Mutating a minibinder against an Acinetobacter YadA-like protein

The target is a YadA-like family protein from Acinetobacter, and the chain used here may be just one domain of it.

Target sequence: DVDFEKVTVGKVVVDKDKGIDAGNTQITHVTAGTKVTDAVNLGQLQSTVSIFGGGSTINSDGSIKNPTYNVNGGTYNNVGDALGALNQVDIDLGNRITNLQQTFNKRIDDVEDKLSAGVASALALESAPYVAGKYTYAAGSGFYNGQSALGVSLRKTADNGRWSLTGGVAAASQGEASFRIGINGVID

Starting binder, 68 residues: NYLAKAFEQMAEKFDVEGEGEGDDDPVKIMKDYFSVFSAVAEKAKANPNISYEEVVELFRKEVEKLNQ

Predicted starting complex, target first:
């Protein structure tokens, strides 16, 4: 065994205290490191870069080709930017859900009120008396689920008393006017 | 008065022309109904502050005419 303090070959230096200076030359035939103090080789770096996906790789000149990620129609060339874009999509979706809930709740309340007023209108249509050969009338009111309505109806009974034709109109505190037409008969 | 507005809406939606014959003709009876509703609607339109009781009285009077 020969102990050297320093070995210099051109620009390459191996020094007892300073370690190895490769002198701006490549170190070739480095096997893949397995211990924590081993050197790593380019193959190990390629494996690391391939984890990013998105087409990321090491170019023939040693430079790294950035990945390309697609998020919501946009493209991003690093993980941080792609994750930021995903986070913004998530925030936007949350806001859209909240707005939709508010719109639906209001529309449901409006429909309930109008339908309840329609029910009250139907309840307001009182039956006019059945009197042969006469036009008769009735007036009434209806109440349902906090809504109220007023209505009138009209009946014409045939001279022979065997059938009648009815009609009515009602209005509630909200909604459109309601109408009813009907026919009645006598069975022997 | 919601009922007066209902008469106005009905009159607006139904403008019926047609031929009916006899007192027991359903087409004639329906035309008489719309005639009553239209007449009440016209009078209610002329008096925007009309009460429910006044509308019912107008309706009753128009029906009375049909029985004559």
């Amino acid at each position: 065994d020969v102990d050297f303090e320093k070995v210099t070959v051109g620009k390459v230096v191996v020094d007892k205290d300073k370690g190895i200076d490769a002198g701006n030359t490549q170190i070739t035939h480095v096997t893949a490191g397995t211990k924590v103090t081993d050197a790593v080789n380019l193959g190990q770096l390629q494996s690391t870069v391939s984890i990013f996906g998105g087409g990321s790789t090491i170019n023939s000149d040693g430079s790294i080709k950035n990945p390309t990620y697609n998020v919501n129609g946009g493209t991003y060339n690093n993980v941080g930017d792609a994750l930021g874009a995903l986070n913004q999509v998530d925030i936007d979706l949350g806001n859209r859900i909240t707005n939709l809930q508010q719109t639906f709740n209001k529309r449901i309340d409006d429909v309930e009120d109008k339908l309840s007023a329609g029910v009250a209108s139907a309840l307001a249509l009182e039956s006019a008396p059945y009197v042969a050969g006469k036009y008769t009338y009735a007036a009434g009111s209806g109440f349902y689920n906090g809504q109220s309505a007023l209505g009138v109806s009209l009946r014409k009974t045939a001279d022979n008393g065997r059938w009648s034709l009815t009609g009515g109109v009602a209005a509630a505190s909200q909604g459109e006017a309601s109408f009813r037409i009907g026919i009645n008969g006598v069975i022997d | 008065n919601y009922l007066a507005k209902a008469f106005e809406q009905m009159a607006e939606k139904f403008d019926v022309e047609g031929e009916g014959e006899g007192d027991d003709d359903p087409v004639k009876i329906m035309k008489d109904y719309f005639s009553v509703f239209s007449a009440v609607a016209e009078k209610a339109k002329a008096n925007p502050n009309i009460s429910y009781e006044e509308v019912v009285e107008l309706f009753r009077k128009e029906v009375e005419k049909l029985n004559q």

The site lies on the target's β-strands between K134 and I181, where aromatic and aliphatic side chains sit among glycines, and on neighbouring loops, one of which carries D159. The binder starts with helices 2 and 3 against these strands. All structures and binding effects described here are computed predictions, however plausible, and none has been measured. Each variant is compared with the parent sequence, the best design up to that point.

1. F14Y adds a hydroxyl to a residue in binder helix 1 that has no lasting contact with the target. With the parent sequence as the baseline, it leaves predicted affinity about level. Y14 makes no regular contact either, so the hydroxyl probably has little to act on. The mutation is not kept.

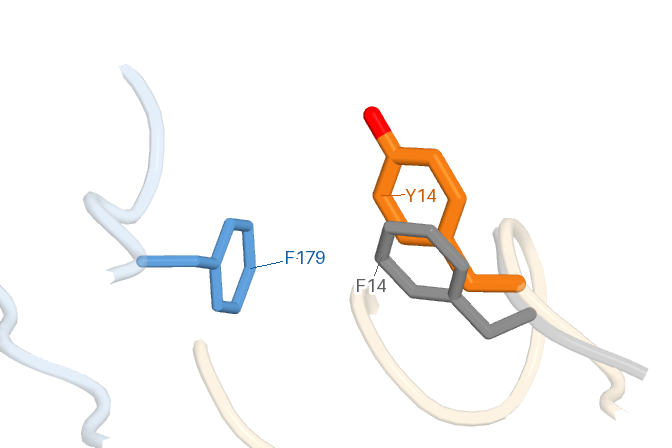
F14Y near target F179, with the old side chain in gray, the new one in orange and target residues in blue. In every panel, a dashed line is a polar contact in that particular model; the description keeps to bonds found in a majority of the models.

2. Y2F removes a hydroxyl near the start of helix 1, where Y2 has no consistent target partner. Should the binder carry it, affinity is expected to rise. F2 also lacks a regular partner, so the contacts do not explain the gain. This variant becomes the parent sequence.

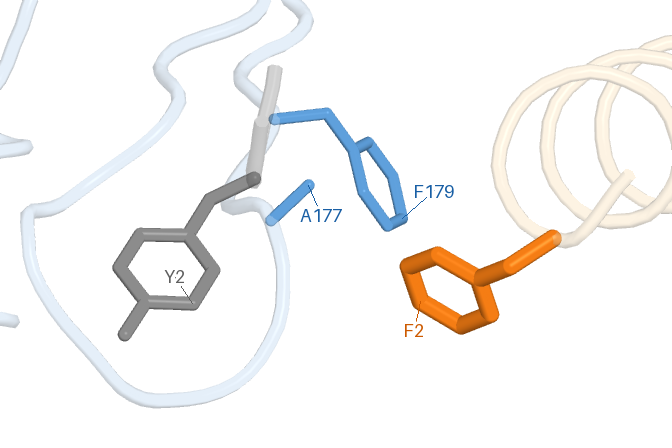
Y2F with target A177 and F179, the old binder overlaid on the new pose.

3. F37M puts a flexible chain in helix 2 in place of a ring that rests on target G168 and V169. Introduce it and you get a predicted decline in binding. M37 reaches only V169, and binder V63 loses target Y137. A flat ring may be better at covering the backbone that a glycine leaves exposed. F37 stays.

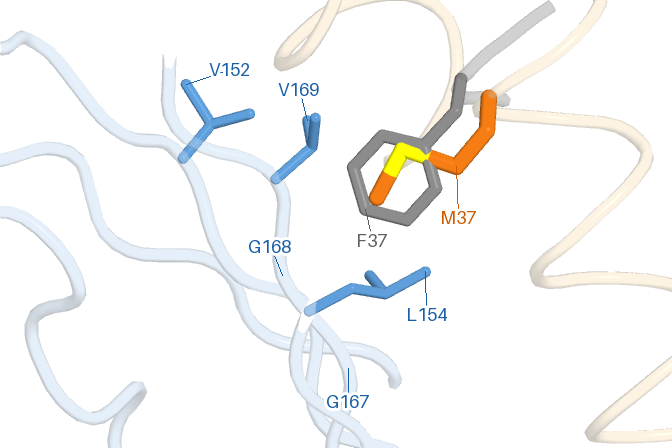
F37M with target V152, L154, G167, G168 and V169.

4. V63A shortens a helix 3 side chain that nestles against target Y135, Y137 and L154. Relative to the parent sequence, modelled binding deteriorates. A63 only grazes Y135 and L154, which suggests that a methyl group leaves this hydrophobic patch underfilled. The valine is retained.

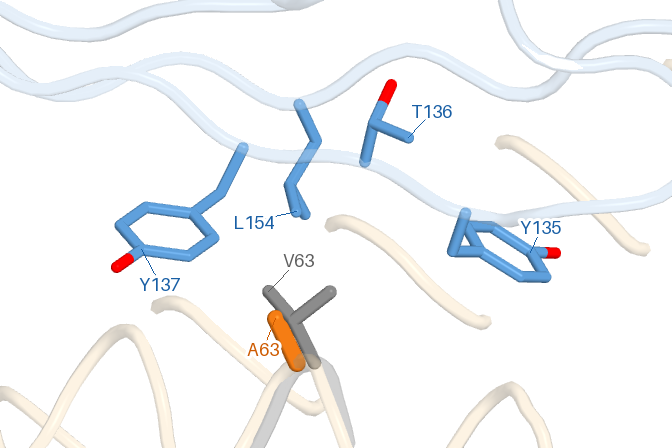
V63A with target Y135, T136, Y137 and L154.

5. D32P replaces a helix 2 aspartate that lies against target Y135 and hydrogen-bonds to it. As a result, predicted affinity is lost. The variant cannot be placed reliably on the target, so its contacts are unknown. Proline cannot make the side-chain hydrogen bond and tends to disrupt helices, and either could be the cause. D32 stays.

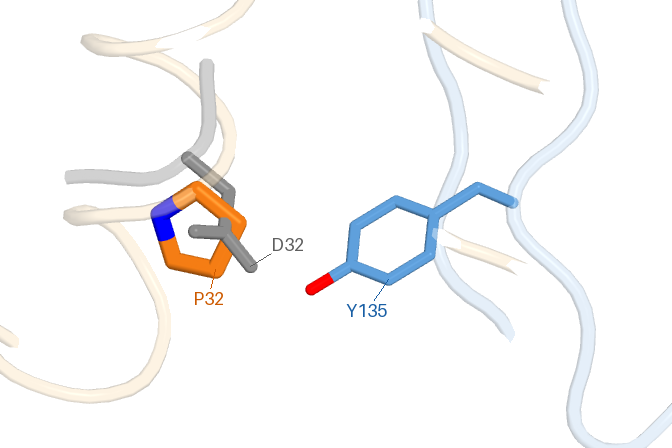
D32P beside target Y135.

6. V63L enlarges the valine that meets target Y135, Y137 and L154. When evaluated, it hurts predicted binding. L63 reaches the same residues, but binder V36 loses target L154, while binder Y33 picks up target K156. The extra bulk may displace neighbouring side chains. With alanine also falling short, valine appears to be a good fit and is retained.

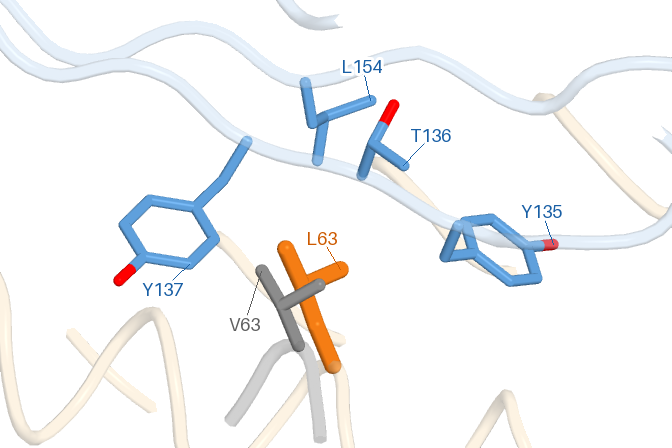
V63L with target Y135, T136, Y137 and L154.

7. N67S shortens a residue at the end of helix 3 that touches target K134 and Y135 and hydrogen-bonds to the Y135 backbone. Against the parent baseline, it lowers predicted affinity. No dependable binding position emerges. Serine may be too short to reach that backbone, though this remains a guess. N67 stays.

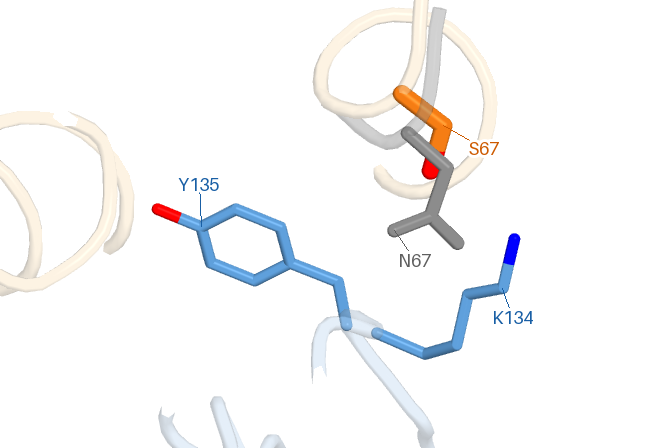
N67S with target K134 and Y135.

8. D24Y changes a binder loop residue that contacts target A158 and W163 and hydrogen-bonds to the backbone of D159, despite their shared negative charge. Should the binder carry it, affinity is expected to fall. The modelled placement is too uncertain to give contacts. Losing the hydrogen bond or crowding the loop may outweigh any relief of repulsion. D24 stays.

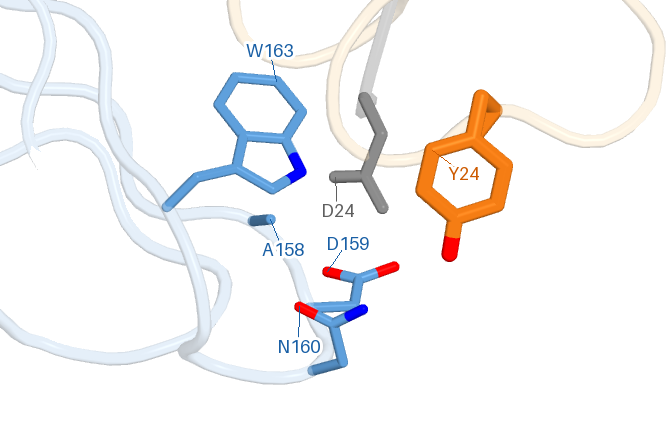
D24Y with target A158, D159, N160 and W163, the variant overlaid on the earlier design's pose.

9. F2H puts a smaller, more polar ring at position 2, where the phenylalanine has no regular target contact. Introduce it and modelled binding declines. H2 just brushes target E176, and binder D23 no longer lies close to target D159. The contacts explain little, but phenylalanine outdoes both tyrosine and histidine, hinting at a preference for a nonpolar ring. F2 stays.

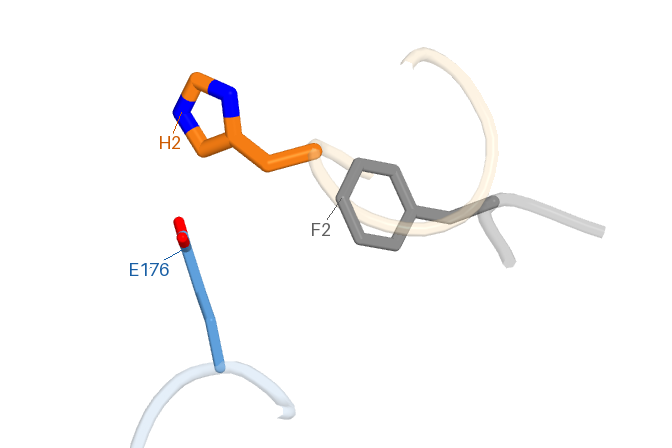
F2H near target E176, the old binder overlaid on the new pose.

10. Y33F removes the hydroxyl from a helix 2 residue that lies against target Y135, L154, L165, T166 and G167 and hydrogen-bonds to the backbones of K156 and L165. Relative to the parent sequence, predicted binding improves. F33 gives up those bonds but keeps the packing and extends it to R155 and K156, although binder V63 loses target Y137. The hydrogen bonds may not have repaid the cost of burying a polar group. The new parent sequence carries Y2F and Y33F.

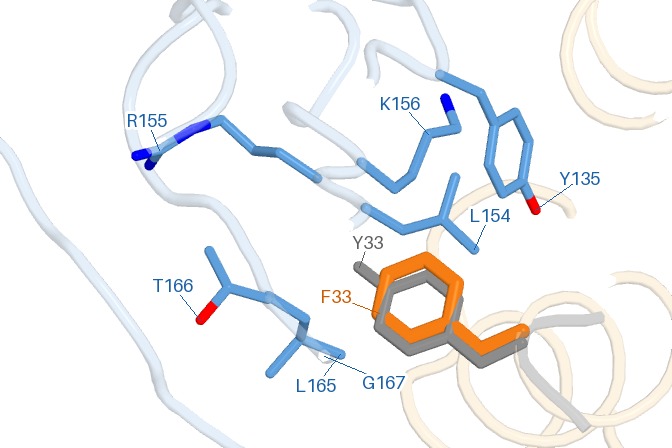
Y33F with target Y135, L154, R155, K156, L165, T166 and G167.

11. L3I moves the branch point of a helix 1 side chain that only skims target L150 and A171. As a result, predicted affinity is gained. I3 has no lasting target contact, yet its helix engages: binder F2 meets target A177, Q9 meets F179 and M10 meets G167. Meanwhile binder D24, M30 and F33 lose target W163, I181 and G167, respectively. The benefit seems indirect, perhaps from a change in how helix 1 sits. L3I joins the parent sequence.

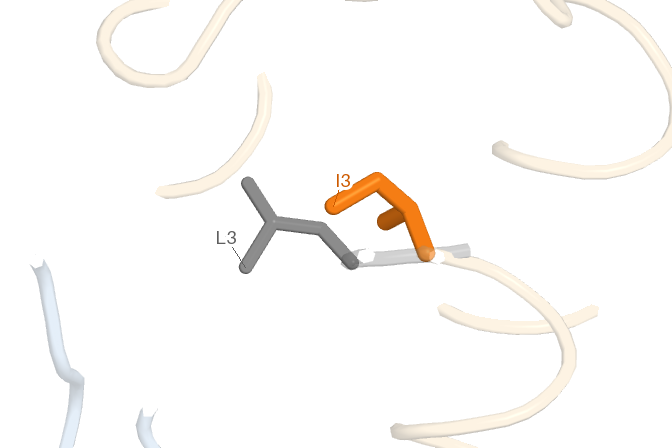
L3I, the old binder overlaid on the new pose, with no target residue near enough to draw.

12. K13M removes the charge from a helix 1 residue that rests on target F179 and I181. When evaluated, it neither clearly helps nor hurts predicted binding. M13 touches the same residues, suggesting that the nonpolar stem of lysine already does the job. The mutation is not kept.

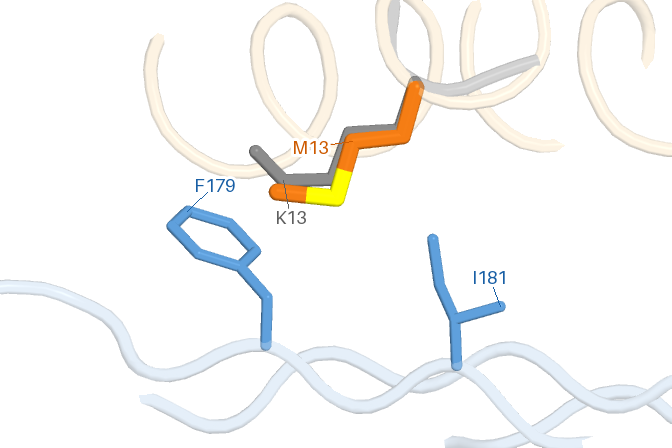
K13M with target F179 and I181.

13. D32N turns the aspartate that contacts and hydrogen-bonds to target Y135 into an amide of similar shape. It keeps predicted affinity near the parent baseline. N32 preserves both interactions. Binder D24 also gains a salt bridge with target K156, and binder N67 touches target K134, without evident benefit. The charge at position 32 appears dispensable, but the parent sequence keeps D32.

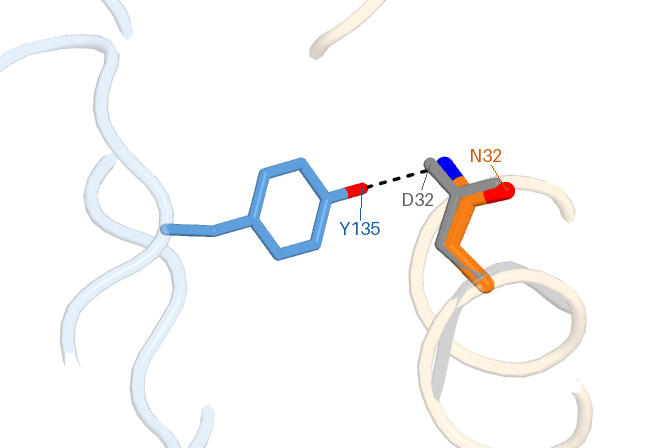
D32N beside target Y135.

14. D23Y replaces a binder loop aspartate whose only link to the target is its nearness to the like-charged D159. Should the binder carry it, affinity is expected to fall sharply. Y23 hardly reaches D159, and helix 1 rearranges: F2, Q9 and M10 lose target A177, F179 and G167, while F2 finds A172 and binder A6 finds A171 and A177. The aspartate may support a loop shape that positions this helix. D23 stays.

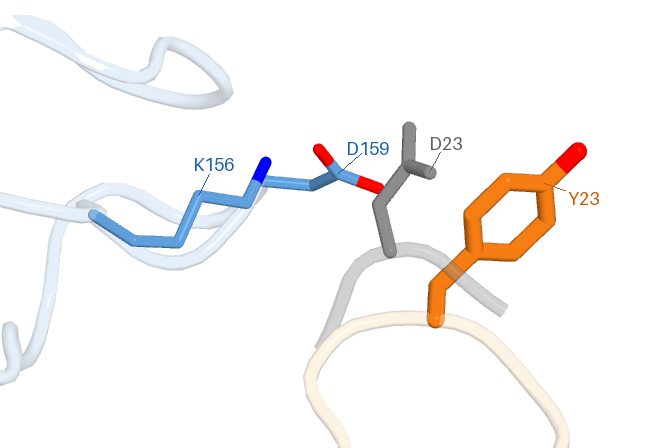
D23Y with target K156 and D159.

15. D32L puts a nonpolar side chain of similar size in place of the hydrogen-bonding partner of target Y135. Introduce it and you get a large predicted decline in binding. L32 scarcely touches Y135. The contacts that came with L3I at binder F2, Q9 and M10 disappear, and the older ones at D24, M30 and F33 return. Since asparagine is tolerated, the missing hydrogen bond is a likely cause. D32 stays.

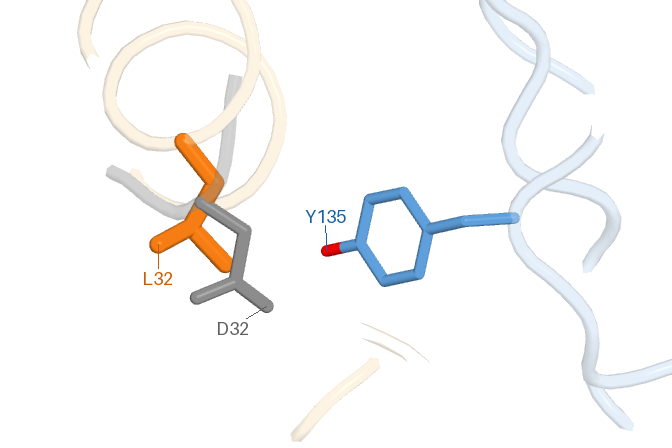
D32L beside target Y135.

16. D24P stiffens the binder loop where the aspartate now touches target A158 and D159 and hydrogen-bonds to the D159 backbone. Relative to the parent sequence, modelled binding deteriorates greatly. P24 has no regular target contact, and F2, Q9 and M10 again lose their partners. Binder F33 and F37 gain target G167, and F37 gains G168, without compensating. As with tyrosine, a lost hydrogen bond or an altered loop may be responsible. D24 stays.

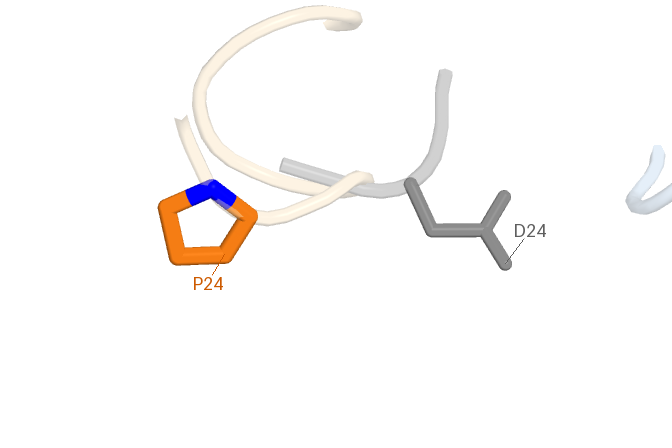
D24P, the old binder overlaid on the new pose, with no target residue near enough to draw.

17. D32F places an aromatic ring where the aspartate touches and hydrogen-bonds to target Y135. As a result, much predicted affinity is lost. F32 does lie against Y135, but it makes no hydrogen bond, and the other contacts shift just as they do with leucine. Packing alone seems insufficient at this position. D32 stays.

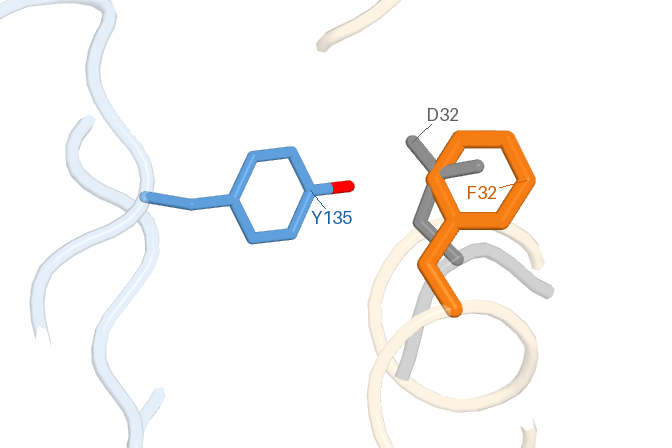
D32F beside target Y135.

18. Y52E replaces a helix 3 tyrosine that contacts target L150 and hydrogen-bonds to the backbones of G140 and G151. When evaluated, it makes no clear difference to predicted binding. E52 keeps L150 but loses the hydrogen bonds. Binder V56 gains target L150, and binder V63 trades target T136 for Y137. Either those bonds contribute little or the repacking offsets their loss. The mutation is not kept.

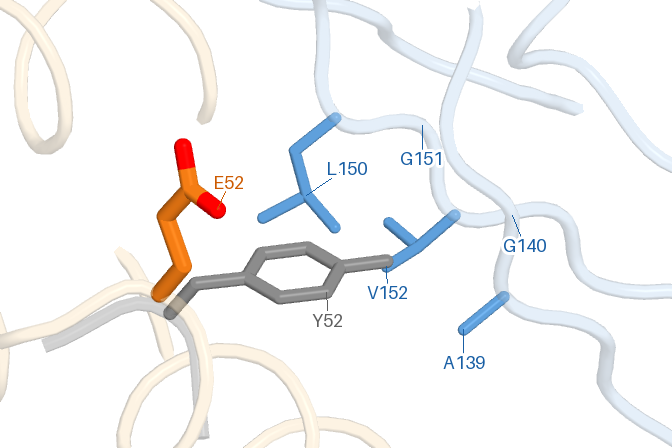
Y52E with target A139, G140, L150, G151 and V152.

The best design overall is the variant from paragraph 11, which carries Y2F, L3I and Y33F. Its predicted binding is far better than that of the starting binder, and its interface is modelled with confidence.

Final sequence: NFIAKAFEQMAEKFDVEGEGEGDDDPVKIMKDFFSVFSAVAEKAKANPNISYEEVVELFRKEVEKLNQ

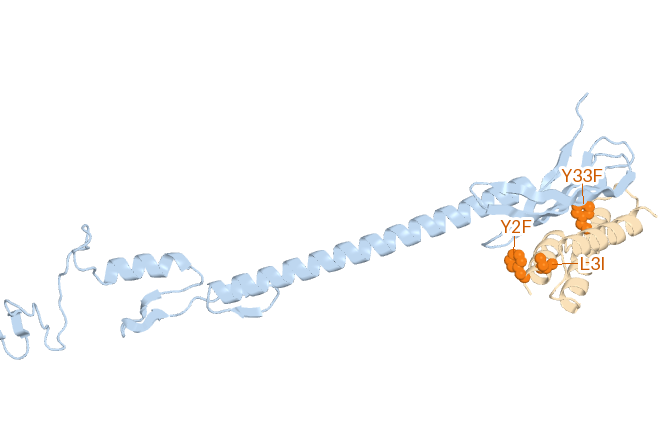
The final complex, with the target in pale blue, the binder in pale orange and the side chains that differ from the start as orange spheres.

For this target, the predictions favor nonpolar coverage of the strands. Binder F33 lies across target Y135, L154 and L165 and does better without a hydroxyl. Position 37 prefers phenylalanine to methionine, and position 63 prefers valine to both smaller alanine and larger leucine. Binder I29 and F59 also make broad contact, though neither is varied. Helix 1 extends the coverage, with F7, M10, K13 and F14 lying over the region of target G167, V169, F179 and I181. Its contacts appear sensitive to distant changes, and phenylalanine at 2 and isoleucine at 3 are the favored choices.

Around this core, the predictions favor particular polar residues: aspartate or asparagine at 32 to hydrogen-bond with target Y135, asparagine at 67 to reach that residue's backbone, and aspartates at 23 and 24 despite the nearby target D159. Positions 13, 14 and 52 each tolerate the one substitution tried. The changes to avoid are leucine, phenylalanine or proline at 32, serine at 67, histidine at 2, tyrosine at 23, and tyrosine or proline at 24.